Fitting an antibody to a tail fiber assembly protein

The surface covered by this antibody was a stretch of loop at the C-terminal end of a tail fiber assembly protein sequence from Yersinia entomophaga. It offered several acidic side chains, a leucine to pack against, and backbone groups available for hydrogen bonds.

The target sequence, which may be one domain of the protein: GKFVKDPQYKIIKANAKKDDLISYALKKMKPLEFAEDLNISLGAVGPTLNDWKSYVIKLYETDTSADEIEWPLKPE

The starting binder, an antibody Fv: VH: EVQLVESGGGLVQPGGSLRLSCAASGFSISSRRIHWVRQAPGKGLEWVASIRPKSGTTSYADSVKGRFTISADTSKNTAYLQMNSLRAEDTAVYYCARYGIYDSDEGSSYYLDYWGQGTLVTVSS VL: DIQMTQSPSSLSASVGDRVTITCRASQSIYNALAWYQQKPGSAPSLLIYSASTLQSGVPSRFSGSRSGTDFTLTISSLQPEDFATYYCQQGKDPPRATFGQGTKVEIK

Backbone model:
Amino acid sequence: GKFVKDPQYKIIKANAKKDDLISYALKKMKPLEFAEDLNISLGAVGPTLNDWKSYVIKLYETDTSADEIEWPLKPE
Amino acid sequence: EVQLVESGGGLVQPGGSLRLSCAASGFSISSRRIHWVRQAPGKGLEWVASIRPKSGTTSYADSVKGRFTISADTSKNTAYLQMNSLRAEDTAVYYCARYGIYDSDEGSSYYLDYWGQGTLVTVSS
Amino acid sequence: DIQMTQSPSSLSASVGDRVTITCRASQSIYNALAWYQQKPGSAPSLLIYSASTLQSGVPSRFSGSRSGTDFTLTISSLQPEDFATYYCQQGKDPPRATFGQGTKVEIK
Repeated sequence: GKFVKDPQYKIIKANAKKDDLISYALKKMKPLEFAEDLNISLGAVGPTLNDWKSYVIKLYETDTSADEIEWPLKPE
Repeated sequence: EVQLVESGGGLVQPGGSLRLSCAASGFSISSRRIHWVRQAPGKGLEWVASIRPKSGTTSYADSVKGRFTISADTSKNTAYLQMNSLRAEDTAVYYCARYGIYDSDEGSSYYLDYWGQGTLVTVSS
Repeated sequence: DIQMTQSPSSLSASVGDRVTITCRASQSIYNALAWYQQKPGSAPSLLIYSASTLQSGVPSRFSGSRSGTDFTLTISSLQPEDFATYYCQQGKDPPRATFGQGTKVEIK
């Protein structure tokens, strides 16, 4: 069962969170990439493509095996 | 029960050196970032340096780079600030403090949850 | 680097007054802001973290809020023990701990 809090279970959960956040960020980036490619303005709302790229790189570099995981803040 | 106690402050001439200690109890310093923050008489708080004792990673304010060195001895549960080439503007009360982490769905944020009492460093002719 | 601009630098108030102190970040730090109280001769102590969460033991007359990059500390009814200097601090970039300039709250 998964009732015991062992160290490997914590790492598995953290890696799952990391993957979910990267997927979320990539979905947010896709319309911005298309707009850039097509030279279409989406207006001045929300994080830039570079903000999301920076966030994805920080997520990639996050050490999910650390005792205290330092999650980057989502762009807004 | 969490406590941080600074020591090593005193009177020193310009160009001199001094080593400050921050003895921690109630937690392991290997689990947290430790910071030095100083306050010149009648002035505000100025961040000086930080260390992540487990990895040894350090960061410094521009005003002290090349002159100050932060270190930690996890076996003694103590952080240190080696201050060289001291100047009059380094006169201040030096505090050590511990970073706490607040996790949310948006990520982690940080704050100094415990502070020592401070130790006075006076740099004067 | 993240700069924190705090205002006012000082204010005079009477017991019972509502006091508001403002801190502005030079870039988005989301909710990663802390407030500290410092009484003369003492080390700073944590009041609020994550913009609006009170530290254990802090009276409920203290509150924090955020609007974009503007952060506010409010004391709803000033007490004699609240005459102190208050500092904000950005908590987004963990190698660093950047402080505002401070706000001294004095007796009118």

Nothing was measured in a lab: every structure and every effect came from a computational prediction of the interface. Antibody residues are marked heavy or light and numbered sequentially along each chain. Each design added mutations to the parent, the best design up to that point.

In the starting model, target E70 formed salt bridges with heavy R33 and R52, while heavy S108, heavy Y110 and light P94 packed around it. Heavy K54 paired with target D67, and heavy I101 rested against target E68. The heavy CDR3 loop hydrogen bonded to the backbone of target W71 and K74, and the light chain covered target L73 through E76.

The first design combined heavy R33H and heavy S108N, and the predicted effect was negative. In the parent, R33 in heavy CDR1 paired with target E70, while S108 in heavy CDR3 lay against target E70 and W71 and hydrogen bonded to the W71 backbone. The variant could not be placed reliably on the target, so its contacts were unknown. Histidine is shorter than arginine and mostly uncharged, which may have cost the salt bridge.

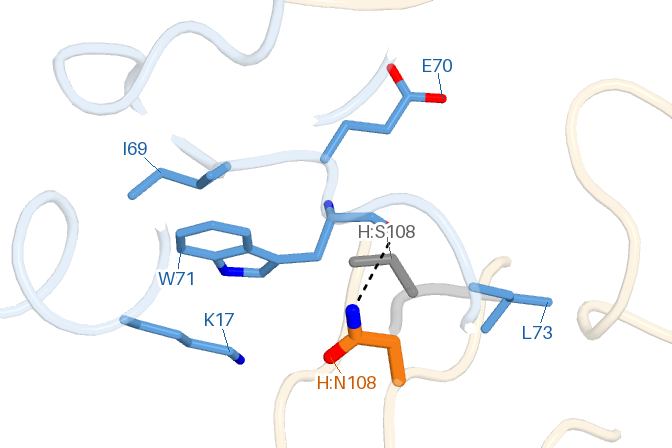
Heavy S108N near target E70 and W71, with the old side chain gray, the new one orange and target residues blue. In every panel, a dashed line is a polar contact in that particular model; a bond that most other predictions lack is treated as absent in the text.

Heavy R52Y with heavy S108Y was predicted to be damaging. R52, in heavy CDR2, had supplied the other salt bridge to target E70. No dependable binding pose emerged, but tyrosine cannot replace that charge, and a ring at heavy 108 may have crowded the target backbone.

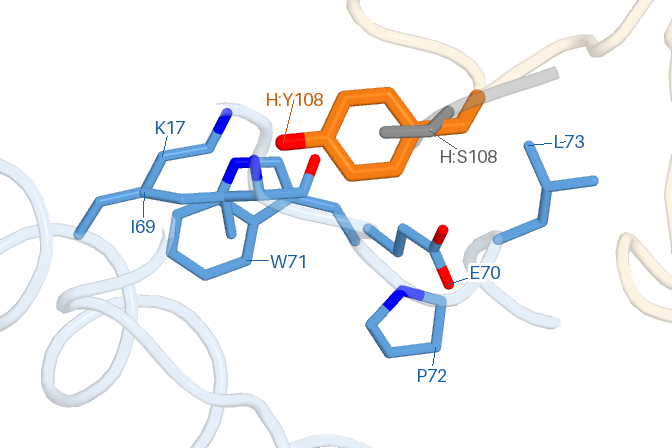
Heavy S108Y laid onto the parent's pose, beside target E70, W71 and P72.

Pairing heavy S108F with heavy Y110H also had a negative predicted effect. Both original CDR3 residues had packed against target E70, and where their replacements sat was uncertain. Phenylalanine adds bulk and lacks the hydroxyl that serine offered to the backbone of target W71, while histidine might have covered E70 less well than tyrosine.

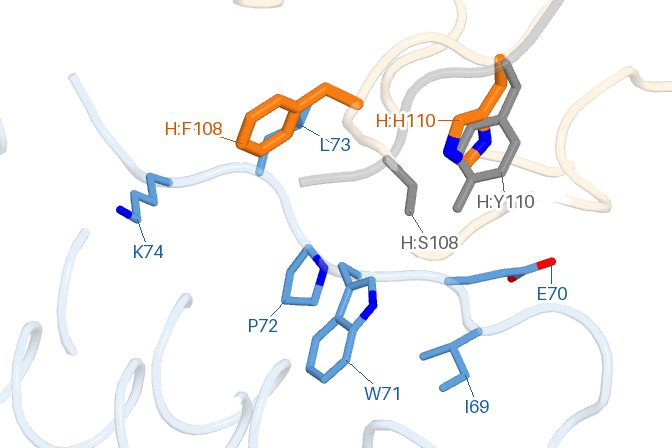
Heavy S108F and Y110H on the parent's pose, with target I69 through K74.

Next came heavy D103Y and heavy S108L, predicted to be damaging together. D103, in heavy CDR3, had only grazed target I69 and W71, whereas heavy S108 had been closely engaged. The model gave no trustworthy arrangement for the pair, so there was no sign that extra hydrophobic surface could make up for serine's hydrogen bonding.

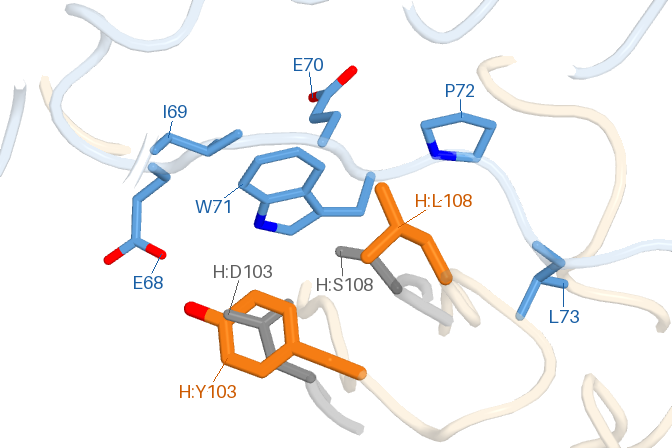
Heavy S108L and D103Y overlaid on the parent's pose, along target E68 through L73.

For heavy S104G with heavy S108T, the prediction was negative. S104, also in heavy CDR3, had made only glancing contact with target K17, and the new contacts could not be resolved. Threonine keeps a hydroxyl, so perhaps its extra methyl group fitted poorly beside target W71, or perhaps glycine loosened the loop.

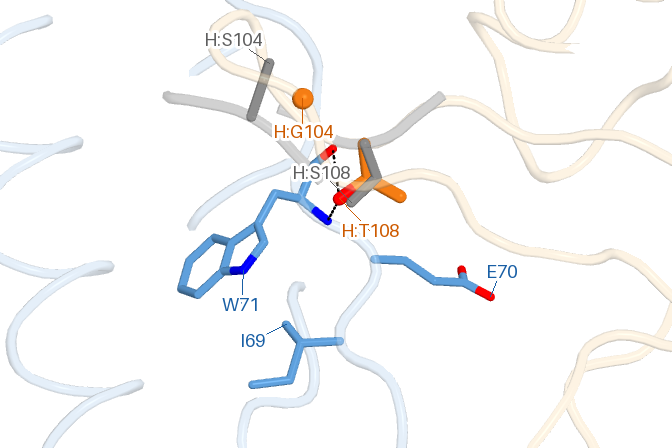
Heavy S108T and S104G with target I69, E70 and W71.

In light CDR3, P94Y and P95Y were predicted to be damaging. Light P94 had leaned on target E70, while light P95 had no lasting contact. The variant's position was uncertain. Prolines restrict the backbone, so replacing both may have changed the loop's shape.

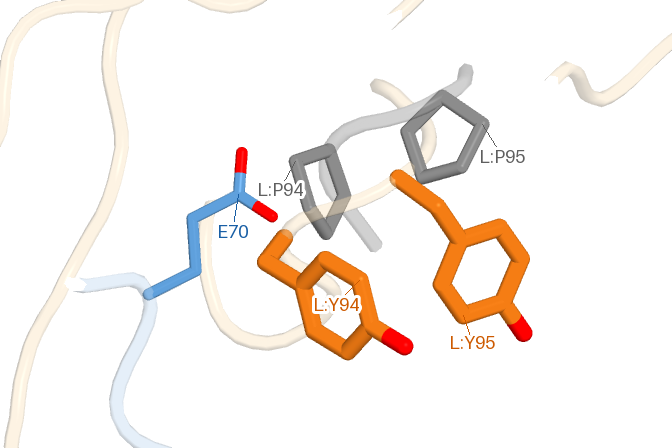
Light P94Y and P95Y near target E70.

Heavy D105S was then combined with heavy S108L, with a negative predicted effect. D105, in heavy CDR3, had just brushed target K74, and no reliable new contacts were available. Leucine at heavy 108 had now fared poorly with different partners, casting suspicion on the loss of serine, although that mutation was never tested alone.

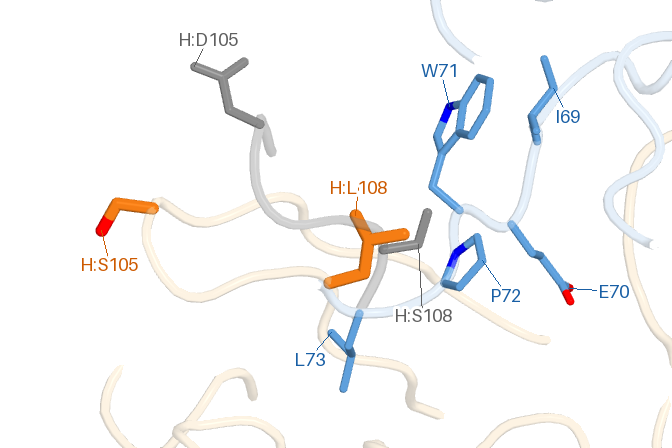
Heavy S108L and D105S alongside target I69 through L73.

With heavy K54H and heavy I101A, the predicted effect was again negative. K54, in heavy CDR2, had formed a salt bridge with target D67, and I101, in heavy CDR3, had rested against target E68. The variant's placement was too doubtful to reveal new contacts. Histidine may have weakened the charge pairing, and alanine would have offered much less surface for packing.

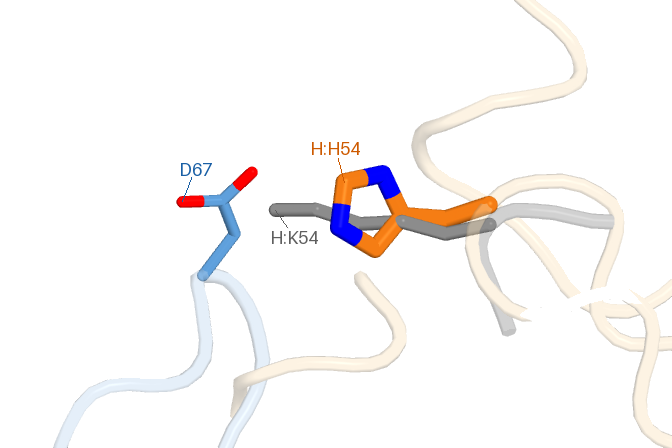
Heavy K54H laid onto the parent's pose, beside target D67.

A design carrying heavy S108D and light Y30D was predicted to be damaging. Y30, in light CDR1, had spread its ring across target L73 through E76. The variant found no convincing pose. Both aspartates brought negative charge toward an acidic surface, so repulsion and lost aromatic packing were plausible causes.

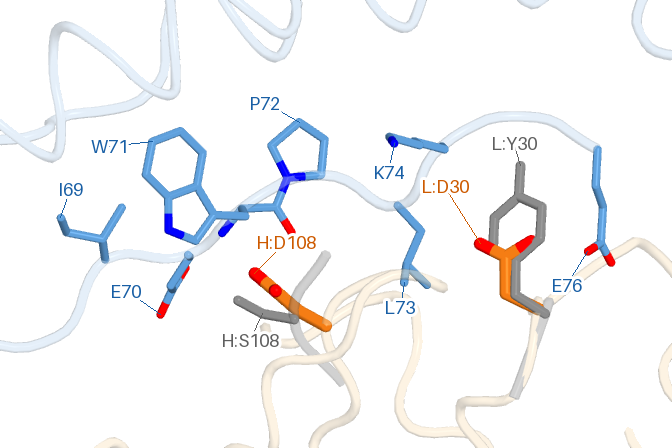
Heavy S108D and light Y30D placed on the parent's pose, with target residues including E70, W71, L73 and E76.

The predicted effect of light S28I with light Y30W was negative. S28, in light CDR1, had hydrogen bonded to target E76, which an isoleucine side chain cannot do. The model was too uncertain to show whether tryptophan kept tyrosine's packing.

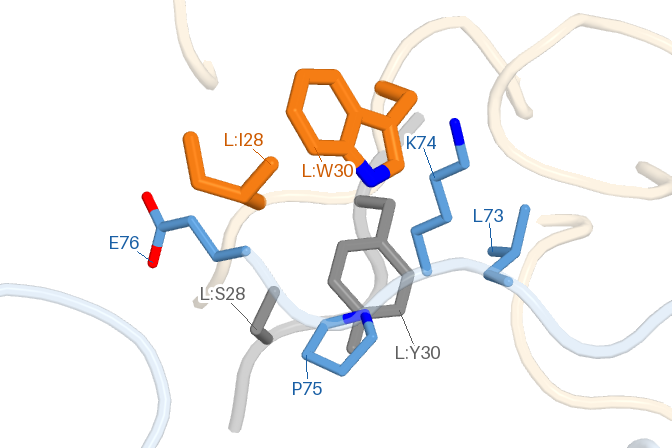
Light Y30W and S28I near target L73, K74, P75 and E76.

Light K92P and light P94Y were likewise predicted to be damaging. These CDR3 positions had packed against target L73 and E70, respectively. Their new contacts were unclear, but shifting a proline within the loop could have distorted it. The starting design remained the parent.

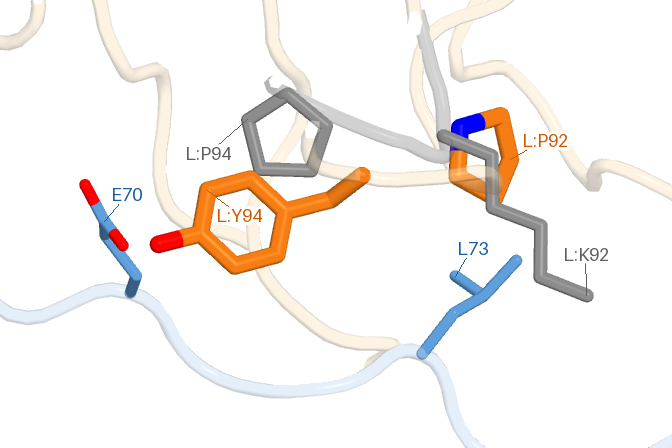
Light K92P and P94Y with target E70 and L73.

Heavy R32K with heavy D105E was predicted to be advantageous. R32, in heavy CDR1, had held no consistent contact, but lysine packed against target E68 and formed a salt bridge with it. Heavy E105 made a hydrogen bond through its backbone to target K74, which aspartate had hardly reached. Both mutations preserved charge, suggesting that the gain came from geometry, though their contributions could not be separated. This design became the parent.

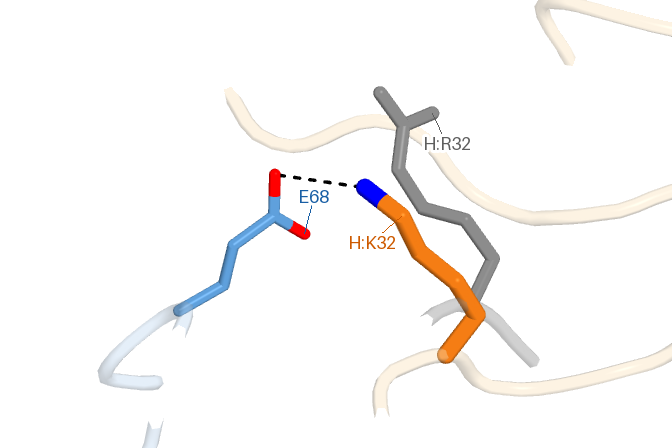
Heavy R32K beside target E68.

Heavy E106W and heavy G107Y followed, with a strongly negative predicted effect. In heavy CDR3, E106 had shared a backbone hydrogen bond with target K74, and G107 had skimmed target W71, P72 and L73. The variant could not be positioned with confidence. Glycine may have allowed a close approach or a backbone turn that tyrosine could not.

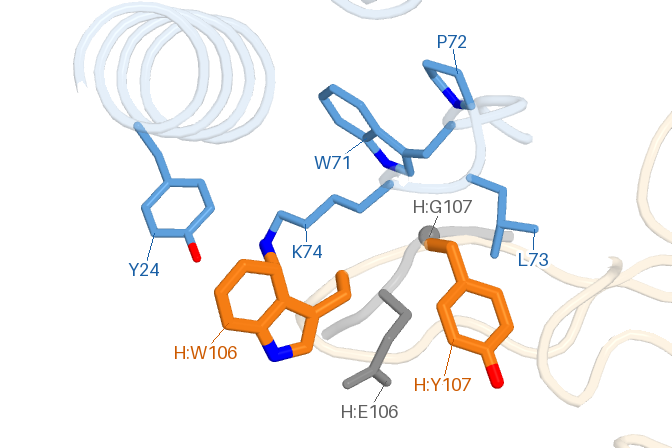
Heavy E106W and G107Y near target Y24 and W71 through K74.

Heavy I101L with heavy E106G was predicted to be damaging. Leucine still packed against target E68, and glycine kept the backbone bond to target K74, but neighboring heavy E105 lost its own bond to K74. A more flexible CDR3 loop could explain that loss, although leucine's different shape might also have mattered.

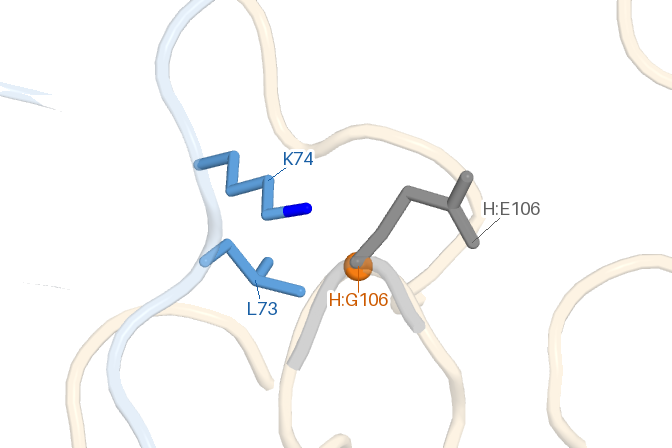
Heavy E106G with target L73 and K74.

For heavy S109Y with light Y30W, the predicted effect was strongly positive. S109, in heavy CDR3, had made no stable contact, whereas tyrosine packed against target L73. Light W30 did what tyrosine had done in the parent, lying against target L73 and E76 and hydrogen bonding to the K74 backbone. Better burial of the hydrophobic leucine was a reasonable explanation, but neither mutation was isolated. Both were carried forward.

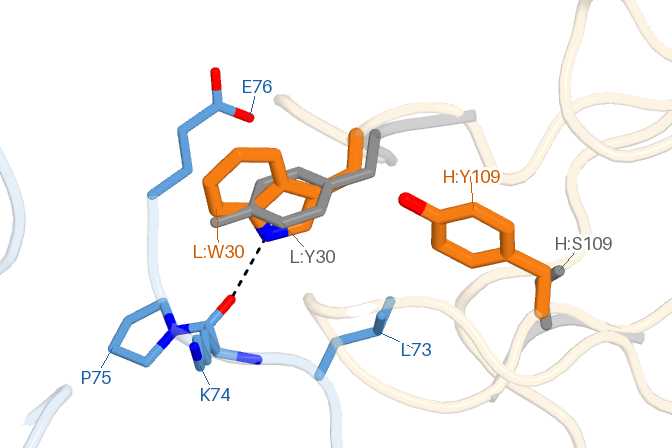
Light Y30W and heavy S109Y around target L73 through E76.

Heavy E106W together with the reversion light W30Y was predicted to be advantageous, and became the parent. Heavy W106 kept the backbone bond to target K74 and added packing against K74 and E76. It also removed a negative charge near the acidic E76, which may have helped. Light Y30 retained tryptophan's contacts, though light S28 stopped packing against target E76. The result suggested that heavy G107Y had been the trouble in the earlier pairing with E106W, although the parents differed too.

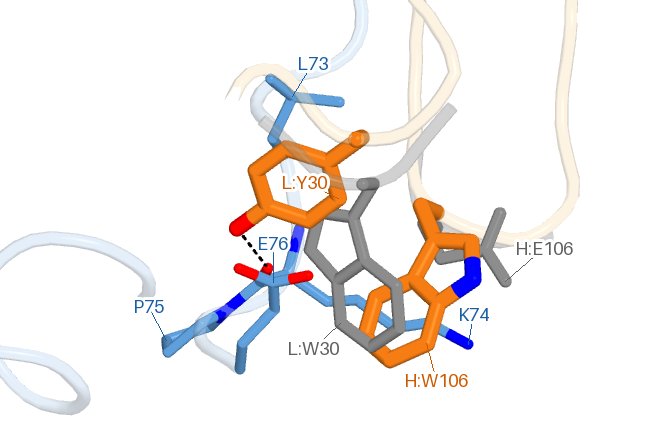
Light W30Y and heavy E106W beside target L73, K74, P75 and E76.

Heavy I101H with light K92Y was predicted to be severely damaging, and the parent was kept. Heavy I101 had packed against target E68, and light K92 against target L73. No reliable pose showed what replaced those contacts. Rigid rings may have fitted poorly where aliphatic side chains had sat.

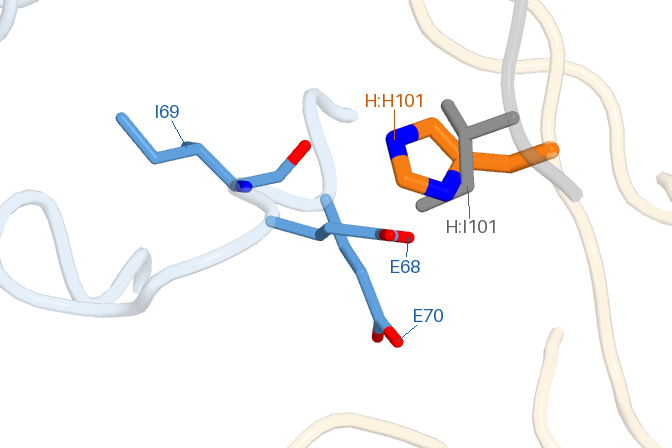
Heavy I101H with target E68, I69 and E70.

The best design overall carried heavy R32K, D105E, E106W and S109Y, with the light chain back at its starting sequence. It was predicted to be far better than the start, and its interface was modelled with confidence.

Its sequence: VH: EVQLVESGGGLVQPGGSLRLSCAASGFSISSKRIHWVRQAPGKGLEWVASIRPKSGTTSYADSVKGRFTISADTSKNTAYLQMNSLRAEDTAVYYCARYGIYDSEWGSYYYLDYWGQGTLVTVSS VL: DIQMTQSPSSLSASVGDRVTITCRASQSIYNALAWYQQKPGSAPSLLIYSASTLQSGVPSRFSGSRSGTDFTLTISSLQPEDFATYYCQQGKDPPRATFGQGTKVEIK

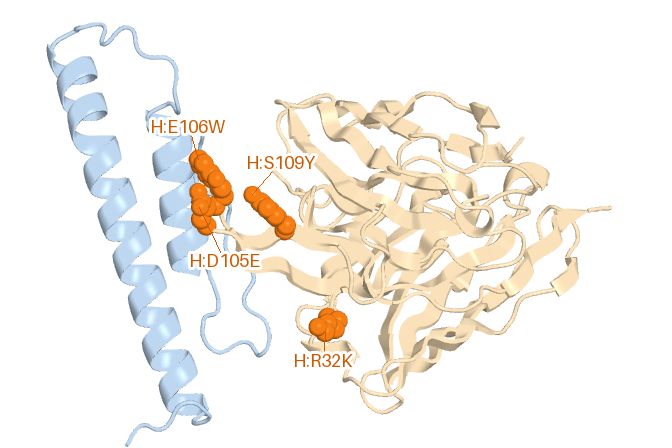
The whole final complex, with the target pale blue, the binder pale orange and side chains that differ from the start as orange spheres.

The predictions favored positive side chains facing the target's acids: heavy K32 at E68, heavy R33 and R52 at E70, and heavy K54, which ended up paired with D63 instead of D67. They favored a heavy CDR3 that hydrogen bonded to target W71 and K74 through heavy positions 105, 106 and 108, with a small serine at 108. Around those bonds, the preferred packing was largely aromatic: heavy W106 on target K74 and E76, heavy Y109 on L73, heavy Y110 on E70, and tyrosine or tryptophan at light 30 over L73 and E76. The aliphatic chains of heavy I101 and light K92, and a hydrogen bond from light S28 to target E76, completed the interface.

Because mutations came in pairs, the cautions are inferences. The predictions disfavored designs that gave up salt bridges, added acids near this acidic loop, put larger residues at heavy 107 or 108, introduced glycine into heavy CDR3, or disturbed the prolines of light CDR3.